A tyrosine on one of the target's helices lay against a proline of the binder and made a hydrogen bond to the binder's backbone nearby. It marked one end of a long, mostly helical site, where a 65-residue minibinder was modelled against a YlbF family regulator from Clostridiales bacterium, or possibly one domain of that protein.

Target sequence: MTKETEVSRSELMKLARELGQALAQSQEILDYRDAEKEMADDEEASHLMRVYRKTYQERIQLQTDPENKKEEIASLSDSLEKADRDRKANSLIAKYDQTGNAFQDLIYQINQVLKFYCMEPDEDSQFGPAGGCRGCKGCPKARMGINTPPS

Starting binder: SIVDRIAEKLEEAIDDPGNDAAFAELDILFAEGFDDPNLTVDQRIALYLQYMIYDNLEFMRRRNQ

Backbone model:
């Protein structure tokens, strides 16, 4: 038991539950789920996504045992790049990516609020009064998961 | 699943913040998860929530170095 156990834990858990319930009903989660369903129900969008997902998986499988496979991996990387361009040109897939990015940004912003009130500022962060994603390693890492084109 | 593997490794990192191997593995697991187009929306939501926890742990770990 630490000295910090005198803080009202039950009040914090009540707020955490309320936040969780609000997030589950947020426009961002609802839009993201709706965009996925709309994408999955459309023949062209779902086909483009299946091609992209399959090509991604095939390249991963070759990369786990790459000896004597460099030309095949390069060919799959080219195919994956084309599949990525094709999916990004589709409006339903673009909306799916956009809504995923919006939810990720919401979670990022909630975390920044928590860090601002609960943690001492990093010495480096004192030069960024606007906030944003300028932590010790920057915010690109926090955003890469939504827009994961193969490099 | 990648979400289950991350959950297990996060528990290890929470239990022992000096476990540098757990944090290194988490970097790898999150990179794999964020790049994987095969995850469902639910899995992606879980991944983003897990990453929020990880980001705070890594921030605190760096301050204590």
């Amino acid at each position: 038991m630490t000295k910090e156990t005198e803080v009202s834990r039950s009040e914090l858990m009540k707020l955490a539950r309320e936040l969780g319930q609000a997030l589950a009903q947020s426009q961002e989660i609802l839009d993201y789920r709706d965009a996925e369903k709309e994408m999955a129900d459309d023949e062209e969008a779902s086909h483009l996504m299946r091609v992209y997902r399959k090509t991604y998986q095939e390249r991963i499988q070759l990369q786990t045992d790459p000896e004597n496979k460099k030309e095949e991996i390069a060919s799959l990387s080219d195919s994956l790049e084309k599949a990525d361009r094709d999916r990004k040109a589709n409006s339903l897939i673009a909306k799916y990516d956009q809504t995923g990015n919006a939810f990720q940004d919401l979670i990022y912003q909630i975390n920044q609020v928590l860090k601002f009130y609960c943690m001492e500022p990093d010495e480096d962060s004192q030069f960024g009064p606007a906030g944003g994603c300028r932590g010790c390693k920057g915010c690109p890492k926090a955003r890469m998961g939504i827009n994961t084109p193969p490099s | 699943s990648i979400v289950d593997r991350i959950a297990e490794k996060l528990e290890e990192a929470i239990d022992d913040p000096g476990n540098d191997a757990a944090f290194a593995e988490l970097d790898i697991l999150f990179a794999e998860g964020f790049d994987d187009p095969n995850l469902t929306v639910d899995q992606r939501i879980a991944l983003y929530l897990q990453y929020m926890i990880y980001d705070n742990l890594e921030f605190m770990r760096r301050r204590n170095q």

That tyrosine was the target's Tyr56. From there, the binder's third helix ran past the target's Tyr32 and Phe103 to Asn111, Lys115 and a loop bearing Met119. All structures and changes in binding were computed from predicted interfaces, and none was measured. Each mutant of the binder was made from, and compared with, the best design so far, called the reference.

## Mutant 1: Asn38Asp

Asn38, in the loop before the binder's third helix, rested against the target's Arg53. With aspartate there, the design scored about level with the reference.

Asp38 formed a salt bridge with that arginine and a hydrogen bond to the target's Gln57. But the binder shifted, and its Arg63 lost a salt bridge to the target's Glu120, so gain and loss may have cancelled.

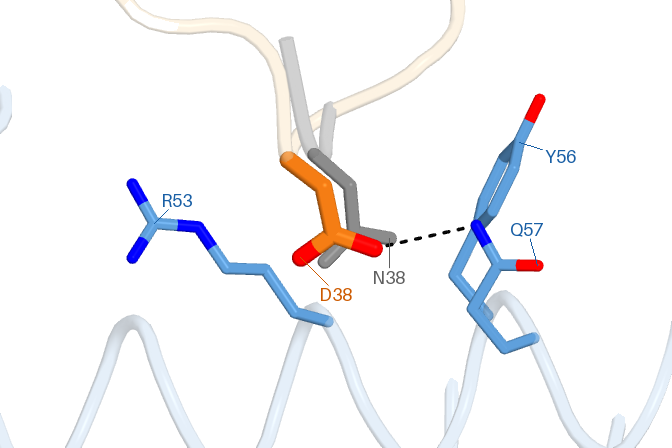
Asn38Asp near the target's Arg53, Tyr56 and Gln57, with the old side chain in gray, the new one in orange and target residues in blue. Throughout, dashed lines are the polar contacts of just the one model drawn; a bond that most other predictions lack is treated as absent in the text.

## Mutant 2: Pro37Lys and Arg63Thr

The loop residue Pro37 nestled against the target's Tyr52, Arg53 and Tyr56, while Arg63, at the far end of the interface, paired with the target's Glu120. Replacing both left predicted binding essentially unchanged.

Lys37 kept the proline's contacts, including a backbone hydrogen bond to Arg53, perhaps because its long carbon chain could cover the same surface. The pose moved and Thr63 only grazed the target's Asp122, suggesting that the Glu120 pairing was dispensable here.

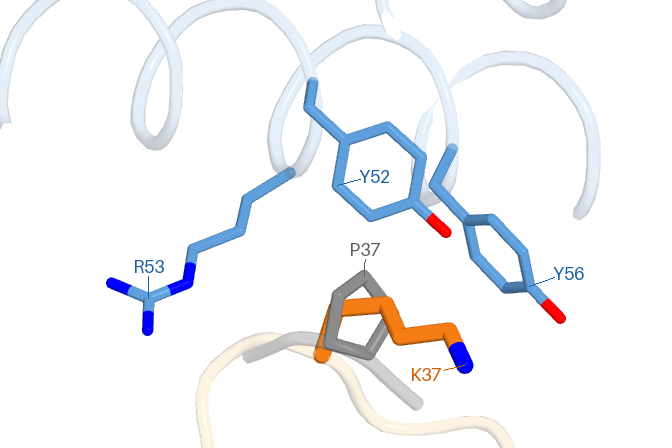
Pro37Lys beside the target's Tyr52, Arg53 and Tyr56.

## Mutant 3: Pro37Glu and Leu39Lys

Pro37 was changed again, together with Leu39, a loop neighbor that just brushed the target's Tyr96. This mutant came out behind in the prediction.

The model could not place it reliably, leaving no new contacts to read. A carboxylate may have suited the tyrosine-lined patch poorly, but Lys39 could equally have been responsible.

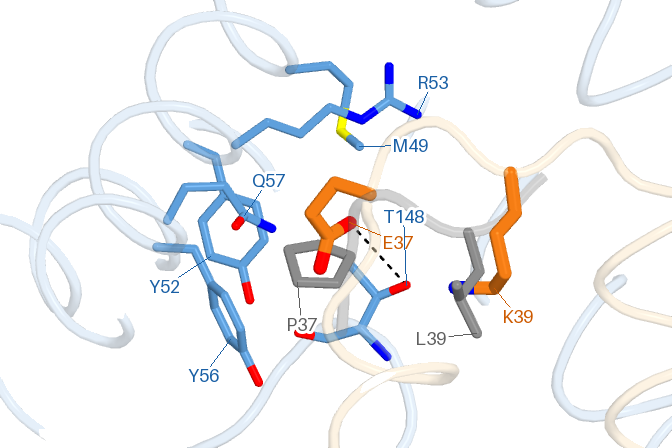
Pro37Glu and Leu39Lys, with the target's Met49, Tyr52, Arg53, Tyr56 and Gln57.

## Mutant 4: Asn38Ser and Tyr48His

Asn38 leaned on the target's Arg53, and Tyr48, midway along the third helix, lay against the target's Phe103 and Gln104. The double mutant was a better predicted binder and became the reference.

His48 kept both partners and also met the target's Ile146, while Ser38 made only glancing contact with the target. The smaller ring may have fitted more comfortably, or serine may have suited the loop; their effects were not separated.

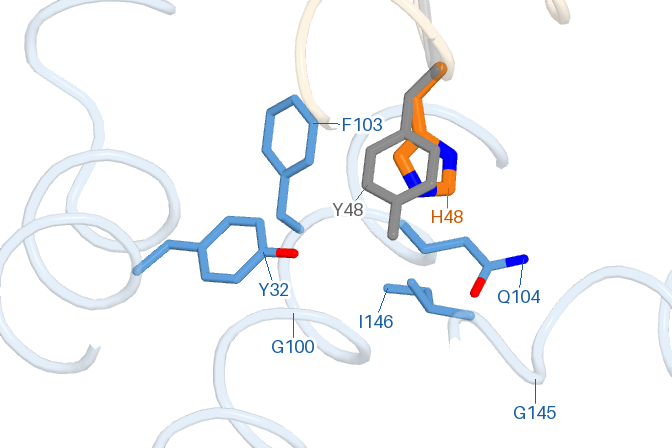
Tyr48His among the target's Tyr32, Phe103, Gln104 and Ile146.

## Mutant 5: Ser38Ala and Val41Leu

Ser38 skimmed the target's Arg53 and Gln57. Val41, early in the third helix, sat against the target's Tyr32, Glu36 and Tyr96. The mutant scored far below the reference.

No trustworthy pose emerged. Leucine may have crowded the valine's niche. Alternatively, alanine may have loosened the turn, since asparagine, aspartate and serine can all hydrogen-bond to nearby backbone and alanine's side chain cannot.

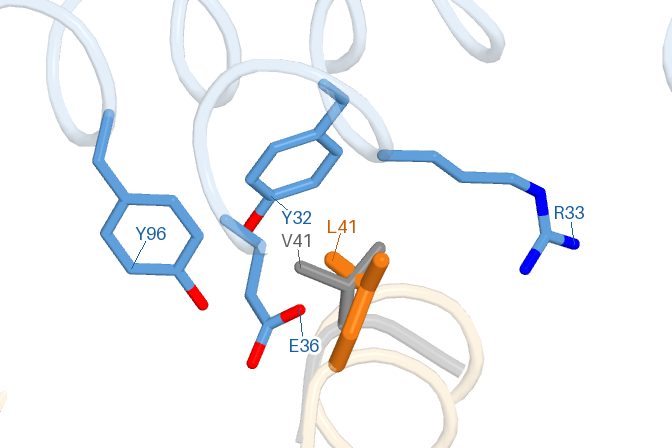
Val41Leu facing the target's Tyr32, Arg33, Glu36 and Tyr96.

## Mutant 6: Phe59His

Late in the third helix, Phe59 lay across the target's Lys115, Met119 and Asp122. Histidine came out neither ahead nor behind in the prediction.

His59 gave up the lysine contact but gained a hydrogen bond to the backbone of the target's Glu120. This partly charged surface apparently accepted a polar ring as readily as a hydrophobic one.

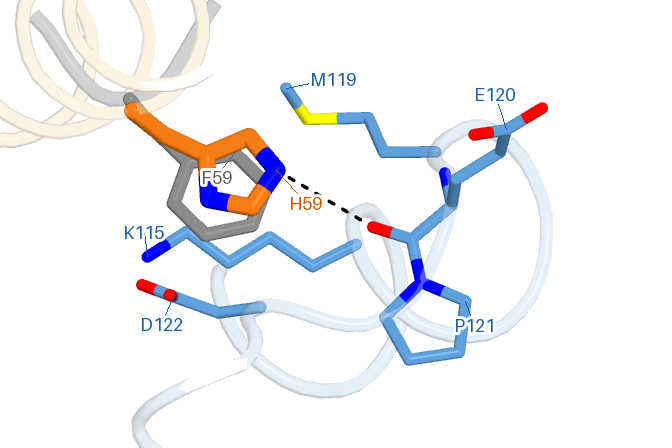
Phe59His near the target's Lys115, Met119, Glu120 and Asp122.

## Mutant 7: Asp35Glu and Phe59Ala

Asp35, ending the second helix, made the backbone hydrogen bond to the target's Tyr56. It was lengthened, and Phe59, by the target's Met119, was trimmed. The result roughly tied with the reference.

Glu35 and Ala59 kept only faint contact with those partners, and the binder's Asn56 lost touch with Met119. Neither the hydrogen bond nor the phenyl ring seemed essential.

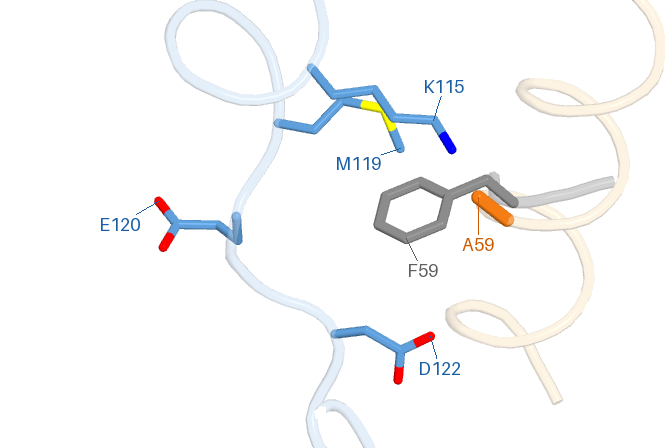
Phe59Ala beside the target's Lys115, Met119, Glu120 and Asp122.

## Mutant 8: Val41Ala and Phe59Ala

The same trimming of Phe59 was combined with a cut at Val41, which touched the target's Tyr32, Glu36 and Tyr96. Predicted binding again held about steady.

Ala41 lost Tyr96 but kept the others. The binder's Arg44 also left Tyr96 and, along with Ile45, settled against Tyr32. That repacking may have offset the missing bulk and some lost contacts at the helix's far end.

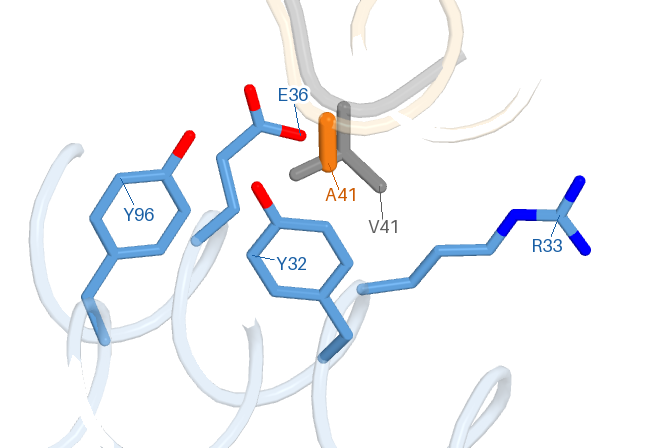
Val41Ala with the target's Tyr32, Arg33, Glu36 and Tyr96.

## Mutant 9: Pro37His and Phe59Leu

These mutations reached both ends of the site, Pro37 at the target's Tyr52, Arg53 and Tyr56, and Phe59 at its Met119 loop. The mutant was a much poorer predicted binder.

Its placement was too uncertain to interpret. Because position 59 had tolerated histidine and alanine, suspicion fell on His37, whose ring may have fitted badly where proline and flexible lysine had lain.

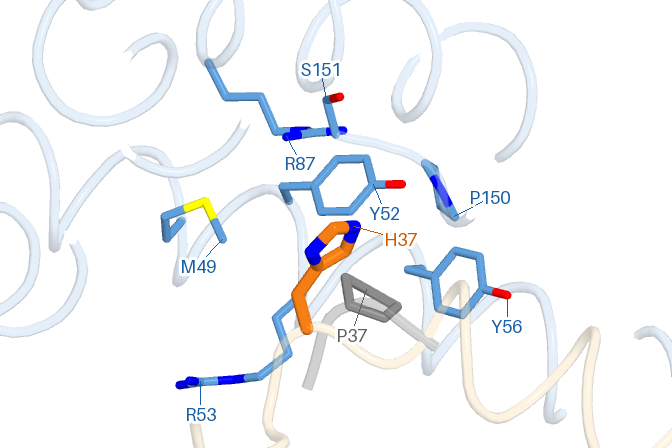
Pro37His among target residues including Met49, Tyr52, Arg53 and Tyr56.

## Mutant 10: Phe34Met and Arg44Asp

Phe34, in the second helix, only grazed the target's Ile146, and Arg44, in the third, hydrogen-bonded to the target's Tyr96. This pair came out ahead in the prediction and was carried forward.

Met34 found no lasting partner. Asp44 lay against the target's Tyr32 and hydrogen-bonded to it, and the binder's Val41 gained contact with the target's Arg33. A short acceptor for the tyrosine hydroxyl was a plausible source of the gain, though Met34 may have contributed.

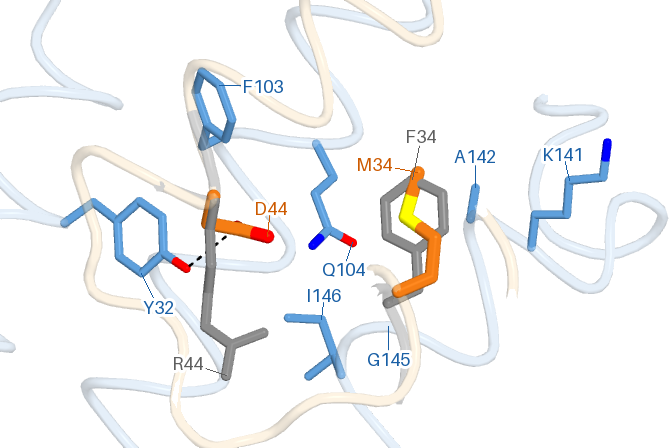
Arg44Asp and Phe34Met, with the target's Tyr32, Phe103, Gln104, Lys141 and Ile146.

## Mutant 11: Pro37Ala and Tyr54Met

Pro37 still occupied the patch formed by the target's Tyr52, Arg53 and Tyr56, whereas Tyr54, in the third helix, had no consistent target contact. The mutant fell far behind in the prediction.

The model settled on no dependable pose. Alanine offered neither proline's rigidity nor lysine's reach, which could explain the drop, although losing Tyr54 might have disturbed the binder's own fold.

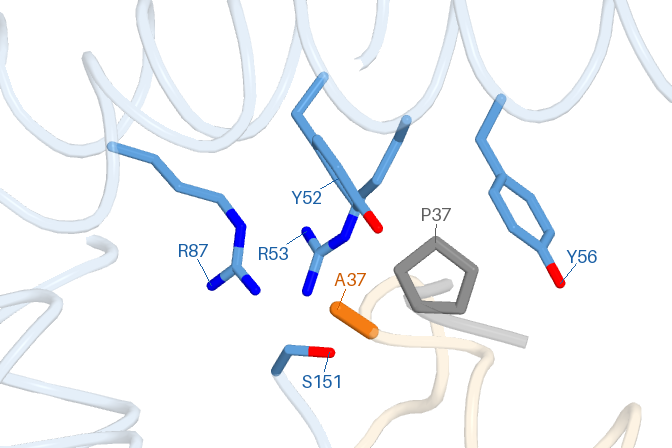
Pro37Ala near the target's Tyr52, Arg53 and Tyr56.

## Mutant 12: Asp36Tyr and Phe59Met

Asp36, in the loop, lightly touched the target's Tyr56 and Gln57, and Phe59 now rested only on the target's Met119. Together these mutations scored below the reference.

Tyr36 merely brushed Gln57, Met59 added contact with the target's Lys115, and the binder's Val41 lost the target's Arg33. A bulky ring may have unsettled the loop, but the contacts did not clearly explain the decline.

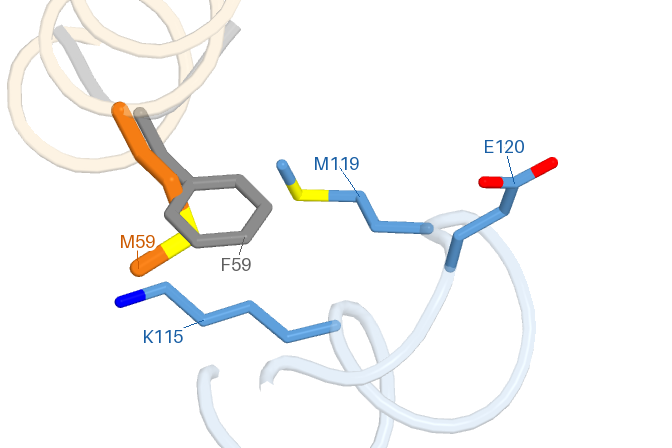
Phe59Met beside the target's Lys115, Met119 and Glu120.

## Mutant 13: Gly33Ala and Phe59Asp

Gly33, in the second helix, had no regular partner on the target, and Phe59 lay on the target's Met119. The mutant scored above the reference and replaced it.

Asp59 formed a salt bridge with the target's Lys115 while keeping Met119, which the binder's Arg63 now touched too. Ala33 stayed off the interface. Charge pairing probably helped, but alanine also favors a helix more than glycine does, so credit could not be assigned.

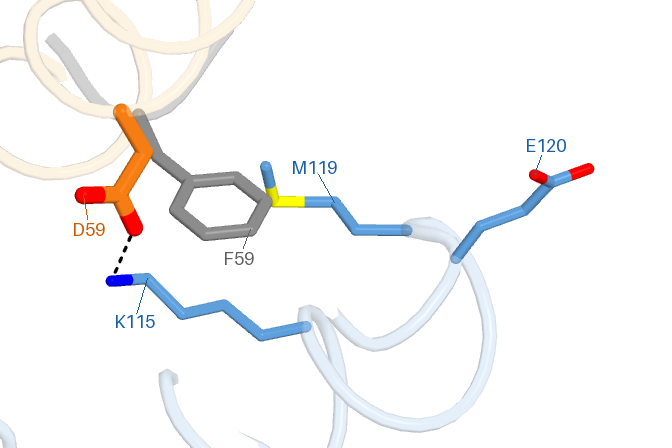
Phe59Asp with the target's Lys115, Met119 and Glu120.

## Mutant 14: Asp27Ser and Ala33Met

Asp27 and Ala33 both sat in the second helix, without persistent target contacts. Changing them gave a poorer predicted binder.

Neither new residue engaged the target, yet the binder's Asp44 lost a hydrogen bond it had by then made to the target's Gln104. The effect was presumably indirect, perhaps through the packing of the binder's helices.

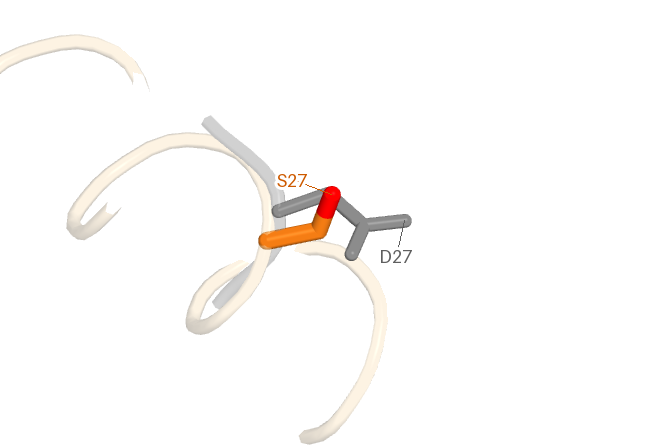
Asp27Ser, with no target residue close enough to be drawn.

## Mutant 15: Glu58Arg

Glu58, in the third helix, made no sustained contact with the target. Reversing its charge put the design ahead in the prediction, making it the new reference.

Arg58 had no steady partner either, so contacts did not explain the gain. It may have eased repulsion near the binder's own Asp55 and Asp59.

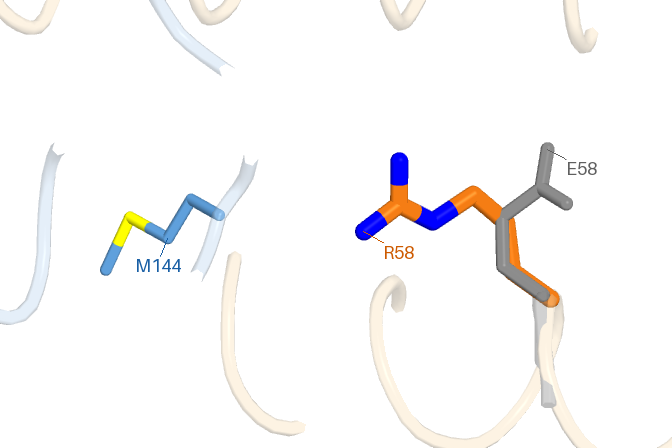
Glu58Arg near the target's Met144.

## Mutant 16: Asp35Leu and Asp42Lys

Asp35 hydrogen-bonded through its backbone to the target's Tyr56, and Asp42, early in the third helix, formed a salt bridge with the target's Arg33. This mutant scored far below the reference.

Leu35 preserved the backbone bond, but Lys42 lost hold of the target, and minor new contacts elsewhere did not compensate. Putting a positive charge opposite the arginine was the likelier cause, though it was not tested alone.

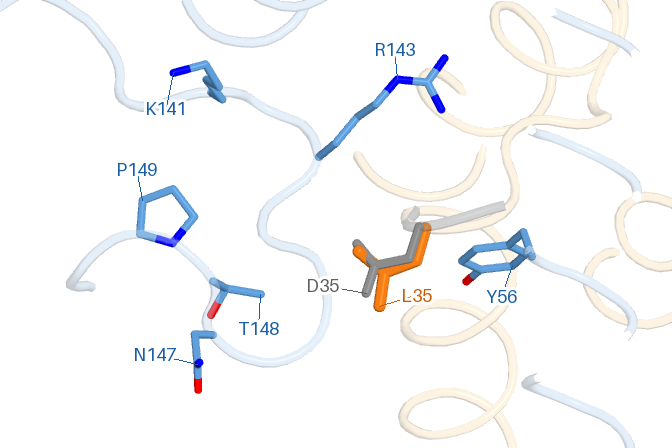
Asp35Leu among target residues including Tyr56, Lys141, Arg143 and Pro149.

## What the predictions favored

Mutant 15 was the best design overall, a far better predicted binder than the start, with a confidently modelled interface. It carried Gly33Ala, Phe34Met, Asn38Ser, Arg44Asp, Tyr48His, Glu58Arg and Phe59Asp.

Final binder: SIVDRIAEKLEEAIDDPGNDAAFAELDILFAEAMDDPSLTVDQDIALHLQYMIYDNLRDMRRRNQ

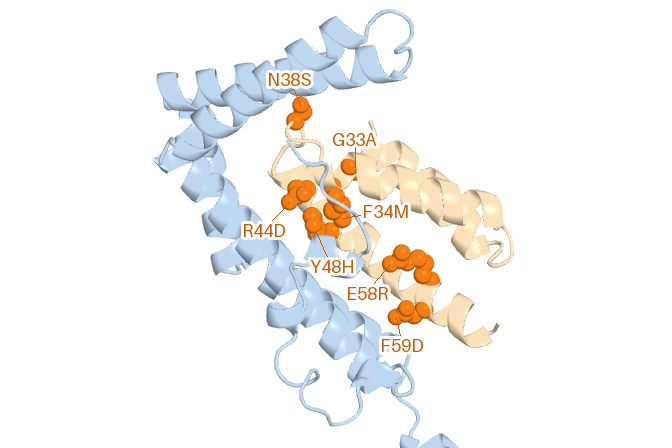
The final complex, with the target in pale blue, the binder in pale orange and side chains that differ from the start as orange spheres.

At the loop end, the predictions favored proline at binder position 37, against the target's Tyr52, Arg53 and Tyr56, with lysine tolerated and a small polar residue at 38. Along the helix, they favored a compact side chain at 41 by the target's Tyr32 and Glu36, and histidine at 48 on its Phe103 and Gln104. The binder's Ile45 against the target's Ile29 and Phe103, and its Met52, Asp55 and Asn56 around the target's Asn111, completed the interface but were never varied.

The best design placed aspartates opposite the target's positive charges and hydrogen-bond donors: Asp42 at Arg33, Asp44 at Tyr32 and Gln104, and Asp55 and Asp59 at Lys115. Arginine was favored at binder position 58 without a steady contact, and 59 needed no large hydrophobic group.

Though the evidence came from paired mutations, the predictions argued against glutamate, histidine or alanine at 37, tyrosine at 36, leucine at 41 combined with alanine at 38, and a positive charge at 42.